A phenylalanine on a helix of the target, a PUB domain-containing protein from Pentapetalae, lies in a hydrophobic patch edged by acidic side chains and a glycine-containing loop. An 84-residue minibinder with three helices was modelled with its first helix along this patch.

Target sequence: MERERGFTDDDAKVKRAFQTLLTYVGNVVRNPAEEKFRKIRLSNQSFHERVGALQGGIEFLELCGFEKIEGGEFLLIPRDKVDMAVLNSAGAELDSAIKNPFFGVL

Starting binder: EEEEEEEEEERLAAWLIVLAIRLFRKVFERRKDPDAFESRLNFLQYFARRFLKSPELLRRVEERLDEAYAEIERIRREREAAAQ

Predicted complex (target, then binder):
Amino acid sequence: MERERGFTDDDAKVKRAFQTLLTYVGNVVRNPAEEKFRKIRLSNQSFHERVGALQGGIEFLELCGFEKIEGGEFLLIPRDKVDMAVLNSAGAELDSAIKNPFFGVL
Amino acid sequence: EEEEEEEEEERLAAWLIVLAIRLFRKVFERRKDPDAFESRLNFLQYFARRFLKSPELLRRVEERLDEAYAEIERIRREREAAAQ
């Protein structure tokens, strides 16, 4: 009964989602003035497959400050609503979850 | 097979809710803003009840929410005591 990396496919899929979320959050943290990192097209295939099709992924980004715009075609953090403390803390929690092989014990 | 994928998706949602509780606790405790923290917890409770169908996952997530709500109440009581 080992919870090794690669031993449980469920954990691997969750970690992949966390890694993708961390990428989006980290892009904003590193470049908060760049709209291209604050804006996500929801129909983008890579985003959909890794985050958008999973329960809670879009909602987590909304909790980080992303808002649905243009009839739900995009998520956007408006420049004046970027909260670096929320984004940095979200990145830290995602990074910790990715690195902890026993994460998932609620 | 569909049931296994739904449980996996619910596990992801449950973990994201717990991560959100943790990040908001860090941010809003440092800001000393229990009202903003509570607003985020109210949304997370709504989300958990809407999306988590597993009674065990919902129970575990609600335990984490209750702990966070208790922290908010403690901060408010400390403010009330200091004003006396």
């Amino acid at each position: 009964m080992e919870r090794e990396r690669g031993f449980t496919d469920d954990d691997a899929k969750v970690k992949r989602a966390f890694q993708t979320l961390l990428t989006y959050v980290g892009n904003v943290v590193r470049n908060p003035a760049e709209e291209k990192f604050r804006k996500i097209r929801l129909s983008n295939q890579s985003f959909h497959e890794r985050v958008g099709a999973l329960q809670g992924g879009i909602e987590f980004l909304e909790l980080c400050g992303f808002e649905k715009i243009e009839g739900g075609e995009f998520l956007l953090i408006p420049r004046d609503k970027v909260d670096m403390a929320v984004l940095n803390s979200a990145g830290a929690e995602l990074d910790s979850a990715i690195k902890n092989p026993f994460f998932g014990v609620l | 097979e569909e049931e296994e994928e739904e449980e996996e998706e619910e596990r992801l949602a449950a973990w994201l809710i717990v991560l959100a509780i943790r990040l908001f606790r860090k941010v809003f405790e440092r800001r000393k803003d229990p009202d903003a923290f509570e607003s985020r917890l109210n949304f997370l409770q709504y989300f958990a009840r809407r999306f988590l169908k597993s009674p065990e996952l919902l129970r575990r997530v609600e335990e984490r929410l209750d702990e966070a709500y208790a922290e908010i109440e403690r901060i408010r009581r400390e403010r009330e005591a200091a004003a006396q």

Every structure and every effect on binding described here was computed, not measured. Each round edited the parent sequence, meaning the best design so far, and edits were carried forward only when they improved on it.

In round 1, predicted affinity after Glu10Leu+Val61Ser stood far below that of the parent sequence. Binder Glu10 had only grazed target Gln55, and binder Val61, on the third helix, had no lasting target contact. The variant could not be placed reliably on the target, so contacts did not explain the loss, though the binder's own fold may have suffered.

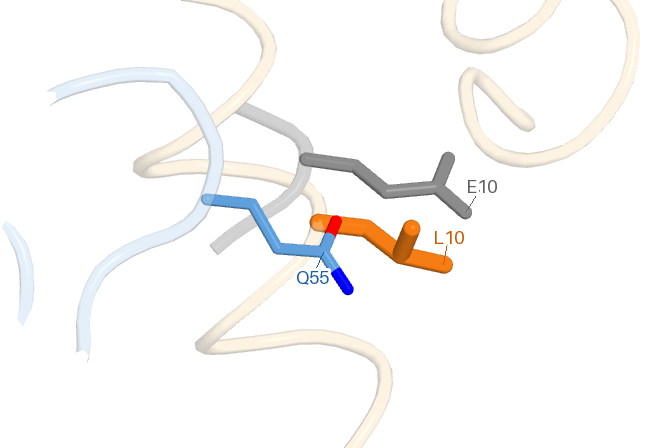
Binder edit Glu10Leu beside target Gln55, with the old side chain gray, the new one orange and the target blue. Throughout, dashed lines are the polar contacts of just the one model drawn; the text counts only contacts that most of the models share.

Round 2 tested Trp15Gln+Leu23Val, and modelled binding improved. On the binder's first helix, Trp15 had spread across target Val14, Phe18, Phe103, Gly104 and Leu106. The slimmer glutamine kept the last two and hydrogen-bonded to the backbone of target Val105. Binder Val23 still met target Ser89 and Ala90, trading Phe60 and a backbone hydrogen bond to Ser89 for contact with Glu93. Binder Leu19 newly reached target Phe60 and Leu94, so less bulk perhaps let the helix settle differently. Both edits entered the parent sequence.

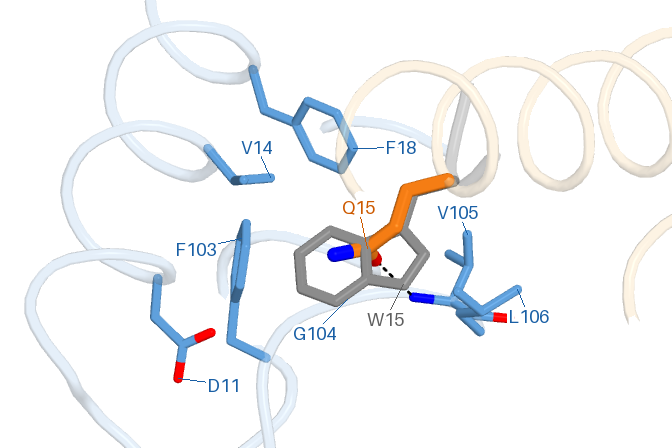
Binder edit Trp15Gln with target Val14, Phe18 and Phe103 through Leu106.

Round 3 put Leu12Ile+Ala20Gly in the binder, with far poorer binding predicted. Isoleucine kept the leucine's contacts with target Val14 and Leu54, while glycine, lacking alanine's methyl group, nearly lost target Phe60. Binder Gln15 also lost its hydrogen bond. These modest changes did not clearly account for so large a drop.

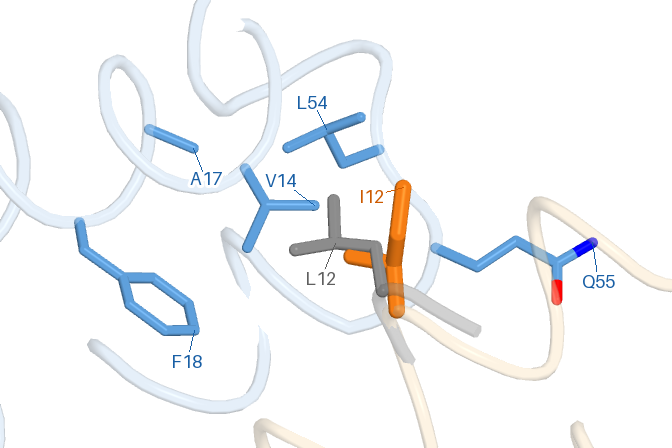
Binder edit Leu12Ile with target Val14, Phe18 and Leu54.

With the parent sequence as the baseline, Glu1Ser+Glu9Arg+Leu16Phe raised predicted affinity in round 4. Binder Leu16 had rested on target Phe18, Gly56 and Phe60. The phenylalanine gave up Phe60 but covered target Ala17, Phe18, Leu21 and the stretch from Leu54 to Gly57. A flat ring can lie close against glycine backbone, making this a plausible but unisolated source of the gain. Binder position 1 stayed clear of the target, and position 9 only brushed target Gln55. All three edits were kept.

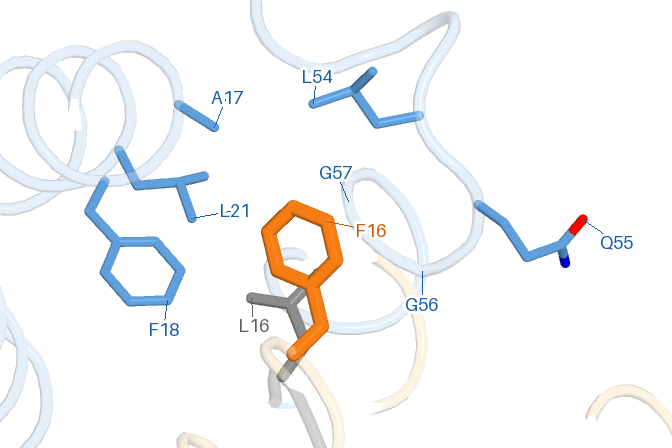
Binder edit Leu16Phe with target Phe18, Leu21 and Leu54 through Gly57.

The Arg9Lys+Lys26Ile variant of round 5 was expected to bind far more weakly than the parent sequence. Binder Lys26 had lain along target Ser89 and Ala92 and formed a salt bridge with Glu93. Isoleucine still touched target Ser89 and Glu93 but offered the carboxylate no charge. Since binder position 9 stayed positive and peripheral, the lost bridge seemed the likelier cause.

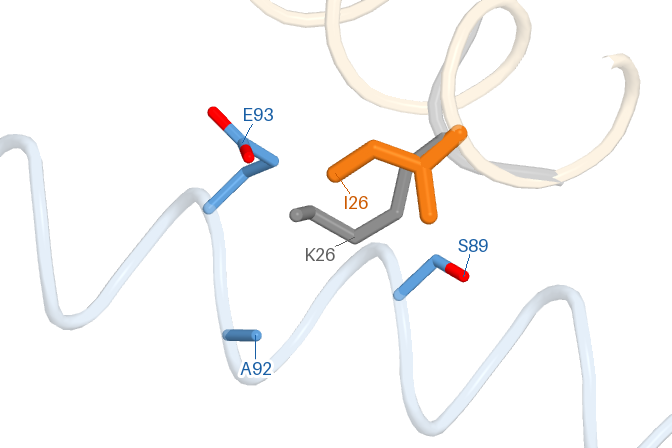
Binder edit Lys26Ile with target Ser89, Ala92 and Glu93.

In round 6, computed affinity after Arg9Ser+Leu19Met+Arg22Leu fell below that of the parent sequence. Binder Met19 retained the leucine's partners, including target Phe18, Phe60 and Leu94, and binder Ser9 remained marginal. Binder Leu22 stayed against target Glu93 without the arginine's salt bridge, suggesting again that a hydrocarbon side chain suited this acid poorly.

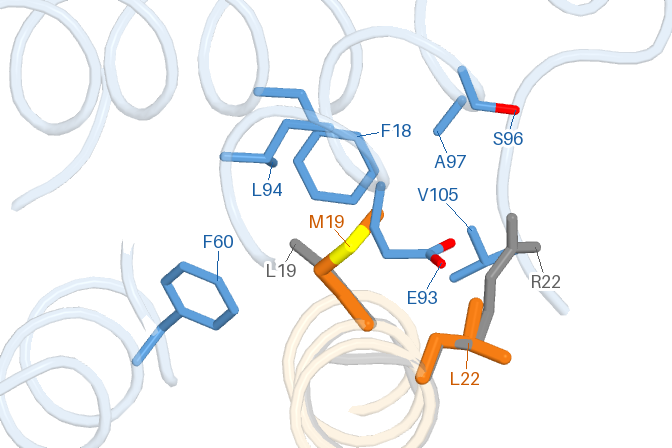
Binder edits Leu19Met+Arg22Leu with target Phe18, Phe60, Glu93 and Leu94.

Round 7 tested Leu12Ile+Arg40Lys, and predicted binding improved. In this parent, binder Leu12 touched target Lys13 and Val14, and the branched isoleucine added Asp10 and Leu54. Binder position 40, on the second helix, skimmed target Leu63 either way. Binder Gln15, Val18 and Arg22 all gained target Phe102, although Gln15 lost its hydrogen bond. Both edits were carried forward. Leu12Ile had also featured in round 3, a reminder that one combination cannot settle an edit's worth.

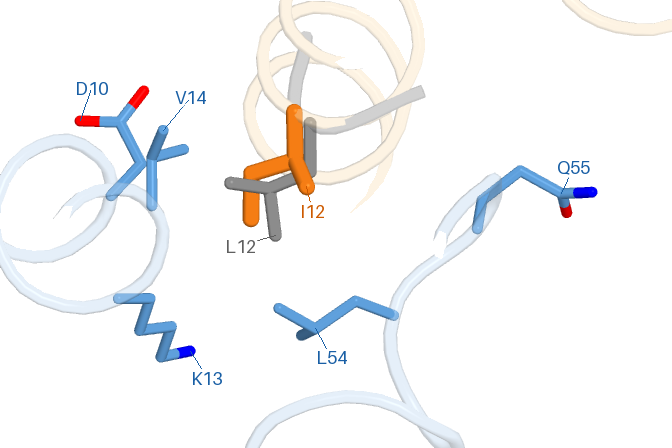
Binder edit Leu12Ile with target Asp10, Lys13, Val14 and Leu54.

Round 8 placed Arg11His+Leu19Trp+Arg31His in the binder, giving a far poorer predicted binder. The histidines lost the arginines' salt bridges to target Asp10 and Asp83, touching Phe7 and Ala85 instead. Binder Leu19 had nestled among target Phe18, Phe60, Glu93 and Leu94, whereas tryptophan met only Phe18 and Ala97. The large ring probably did not fit, though the charge changes may have contributed.

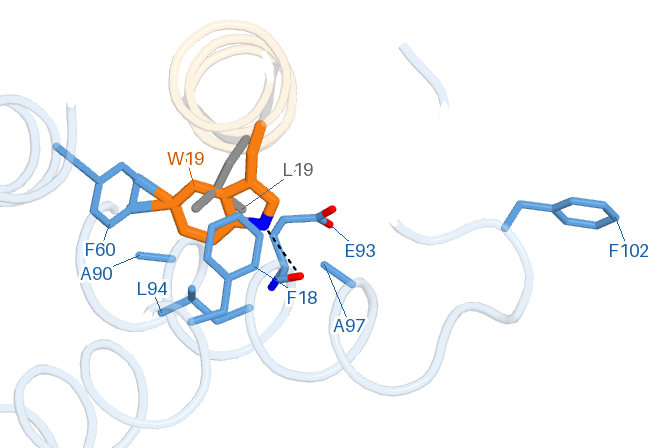
Binder edit Leu19Trp with target Phe18, Phe60, Leu94 and Ala97.

Against the parent sequence, Glu8Lys+Ile12Trp+Phe24Ile lowered modelled affinity in round 9. Reversing the charge of binder Glu8 removed its salt bridge to target Lys13. Binder Trp12 hydrogen-bonded to target Asp10 but also left Lys13, and binder Ile24 held target Leu63 while losing Val86. The new hydrogen bond apparently could not offset these losses.

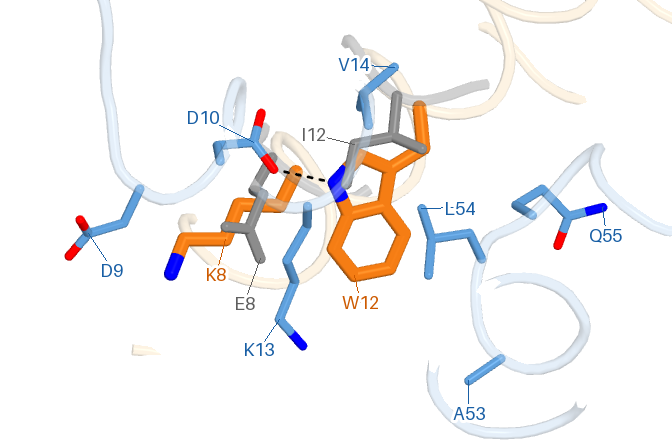
Binder edits Glu8Lys+Ile12Trp with target Asp10, Lys13, Val14 and Leu54.

The Lys26Arg+Arg30Ile variant of round 10 was expected to bind on par with the parent sequence. Binder Arg26 preserved the salt bridge to target Glu93, suggesting that either positive side chain would serve. Binder position 30 merely shifted from grazing target Ala85 to grazing Ser89. The contacts with target Phe102 disappeared at no evident cost.

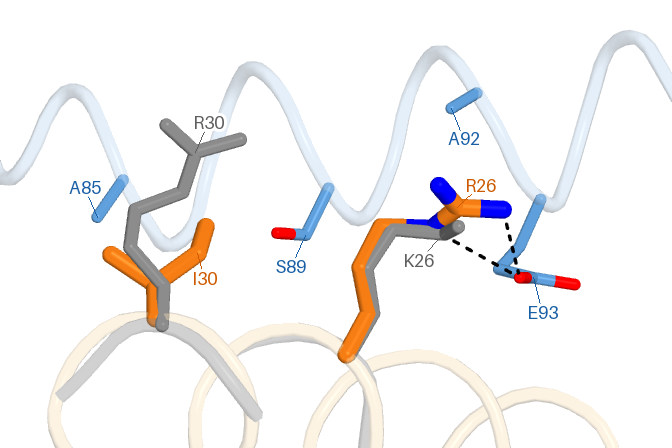
Binder edits Lys26Arg+Arg30Ile with target Ala85, Ser89, Ala92 and Glu93.

In round 11, predicted affinity after Arg11Gln+Ala13Thr+Phe16Met stood below that of the parent sequence. Binder Gln11 lost the salt bridge to target Asp10, and binder Met16 lacked the ring's contacts with target Leu54 and Gln55. Either loss could have outweighed the new hydrogen bond from binder Thr13 to the backbone of target Gln55.

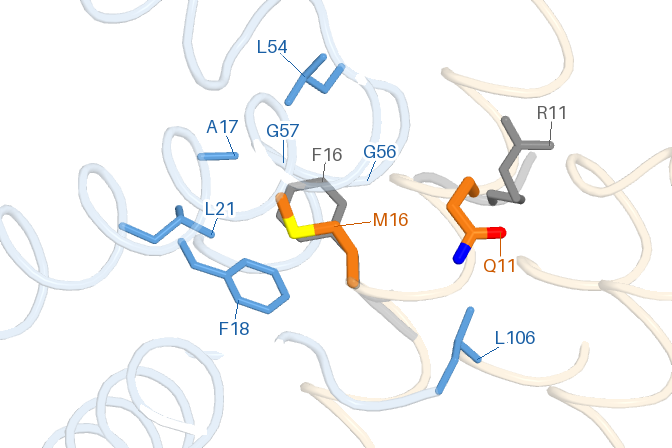
Binder edits Arg11Gln+Phe16Met with target Phe18, Leu21, Leu54 and Leu106.

Round 12 tested Phe16Trp+Phe47His+Phe51Leu, and computed binding worsened greatly. Binder Trp16 reached target Ala17 and Phe60 and hydrogen-bonded to the Gln55 backbone, but left Leu54. On the binder's second helix, Phe47 had covered target Gly56 and Glu59, whereas histidine scarcely reached Glu59. Binder Leu51 kept target Gln55. Crowding by the tryptophan or thinner support from the second helix might each explain the drop.

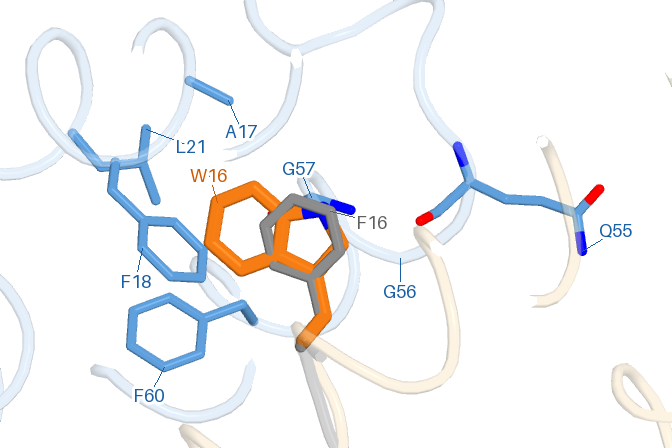
Binder edit Phe16Trp with target Ala17, Phe18, Gln55 and Phe60.

Round 13 put Lys26Arg+Lys40Arg in the binder, which was predicted to match the parent sequence. Binder Arg26 again paired with target Glu93, and binder position 40 remained at the fringe of target Leu63. This neutral reversal at position 40 hinted that Leu12Ile had supplied the gain in round 7.

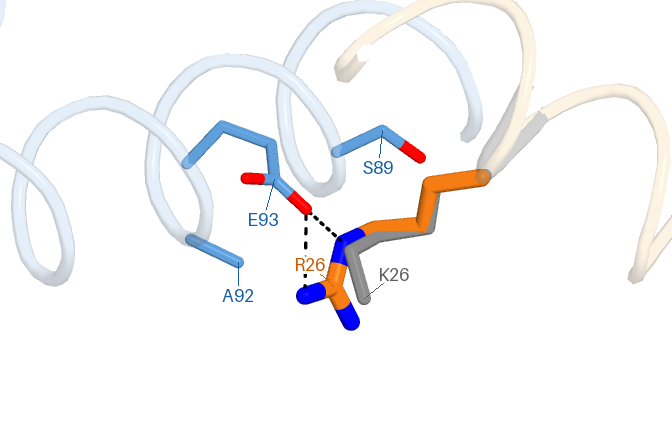
Binder edit Lys26Arg with target Ser89, Ala92 and Glu93.

With the parent sequence as the baseline, Ala20Ile+Lys26Val sharply lowered predicted affinity in round 14. Binder Ile20 kept the alanine's contact with target Phe60 and added Leu63. The short, uncharged binder Val26 hardly reached target Ser89 or Glu93, and the salt bridge was gone. The echo of round 5 pointed to the missing charge, although extra bulk at binder position 20 could not be excluded.

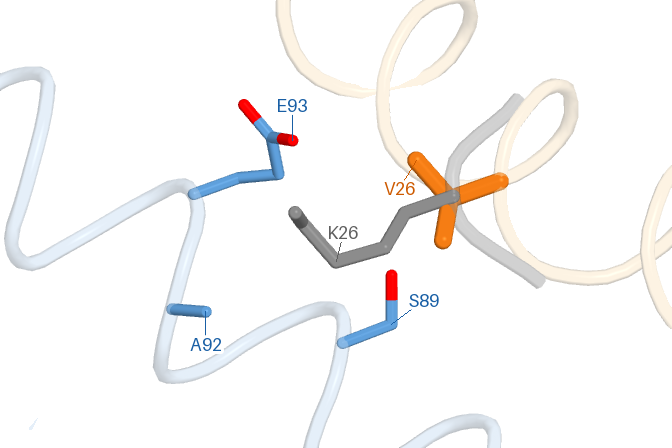
Binder edit Lys26Val with target Ser89, Ala92 and Glu93.

The Glu6Arg+Arg31Thr variant of round 15 was expected to bind about as well as the parent sequence. Binder position 6 had no stable target contact before or after, and binder Thr31 abandoned the arginine's salt bridge to target Asp83. That bridge seemed dispensable, perhaps because ion pairs at an interface's edge must compete with water.

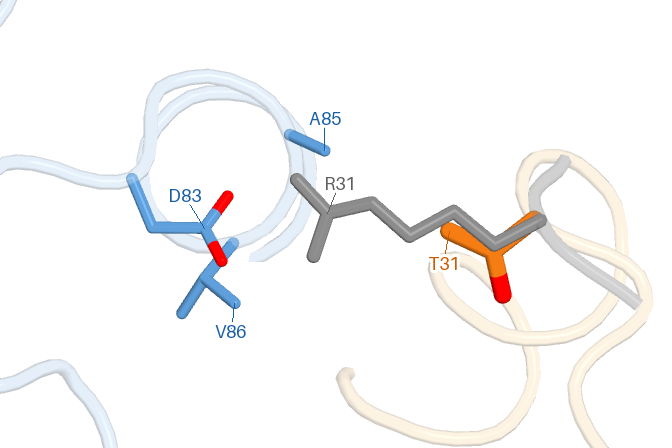
Binder edit Arg31Thr with target Asp83, Ala85 and Val86.

In round 16, modelled affinity after Ile12Ala+Arg22Thr+Arg30Gln stood below that of the parent sequence. Binder Ala12 was too small to reproduce the isoleucine's packing against target Asp10, Lys13, Val14 and Leu54. Binder Thr22 touched target Glu93 without a salt bridge, and binder Gln30 lost only a glancing contact with target Ala85. The first two edits were thus the likelier causes.

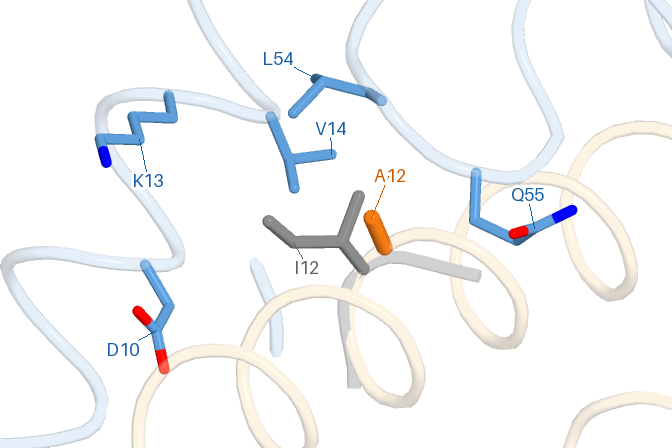
Binder edit Ile12Ala with target Asp10, Lys13, Val14 and Leu54.

Round 17 tested Ala20Gly+Glu80Ala, and predicted binding held. Binder Gly20 again loosened the contact with target Phe60, while binder position 80, on the third helix, stayed out of the interface. Glycine was tolerated here, so the drop in round 3 presumably depended on that earlier sequence context.

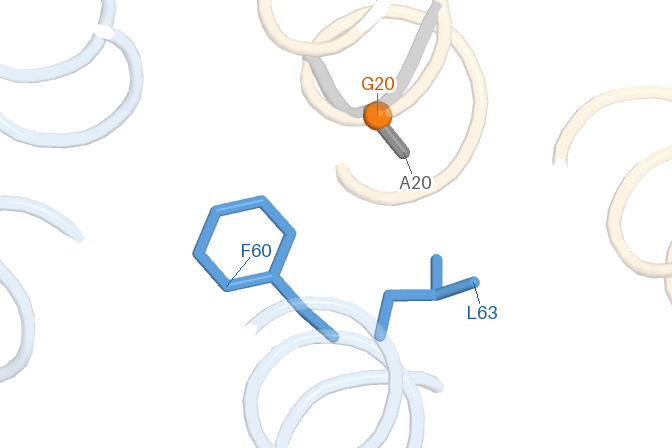
Binder edit Ala20Gly with target Phe60 and Leu63.

Round 18 placed Gln15Ala+Leu19Ala+Arg31Glu in the binder, with binding predicted to stay level. Binder Ala15 kept target Val14 but lost Phe102, and binder Ala19 retained only target Phe18. Binder Glu31 set a like charge near target Asp83, and binder Arg22 lost its salt bridge to target Glu93. The contacts did not explain why so many losses cost so little.

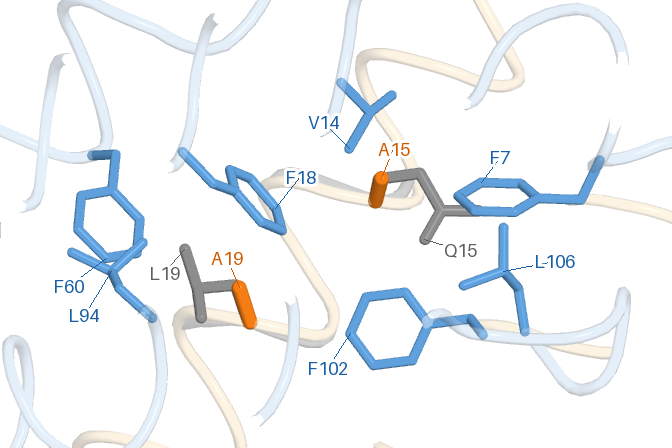
Binder edits Gln15Ala+Leu19Ala with target Val14, Phe18, Phe60, Leu94 and Phe102.

The best design overall was the one from round 7, predicted to bind far better than the start and modelled with a confident interface. It carried Glu1Ser+Glu9Arg+Leu12Ile+Trp15Gln+Leu16Phe+Leu23Val+Arg40Lys.

Final binder: SEEEEEEERERIAAQFIVLAIRVFRKVFERRKDPDAFESKLNFLQYFARRFLKSPELLRRVEERLDEAYAEIERIRREREAAAQ

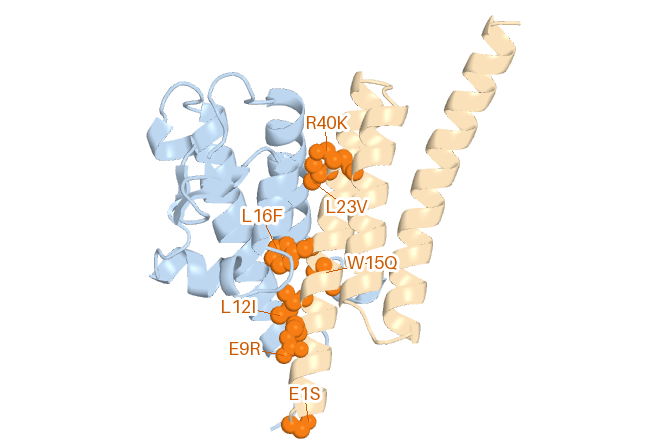
The final complex, with the target pale blue, the binder pale orange and side chains that differ from the start as orange spheres.

Because edits always came in groups, the preferences of single positions remained inferences. The predictions favored a first helix with a hydrophobic face of well-matched size: isoleucine at binder position 12 against target Val14 and Leu54, and phenylalanine at 16 between target Phe18 and the Gly56 loop. Glutamine at binder position 15 with valine at 23 was preferred to the bulkier starting pair. Leucine or alanine served at binder position 19, and alanine was the safer choice at 20. Binder Phe24 and Phe47 were replaced only in designs that fared worse.

Around that face, the predictions most consistently favored lysine or arginine at binder position 26, opposite target Glu93. More tentatively, they supported binder Arg22 beside the same acid, and binder Glu8 and Arg11 opposite target Lys13 and Asp10, while binder positions 30 and 31 tolerated varied side chains. They disfavored designs with tryptophan at binder position 12, 16 or 19, alanine at 12, methionine at 16, or an uncharged side chain at 22 or 26.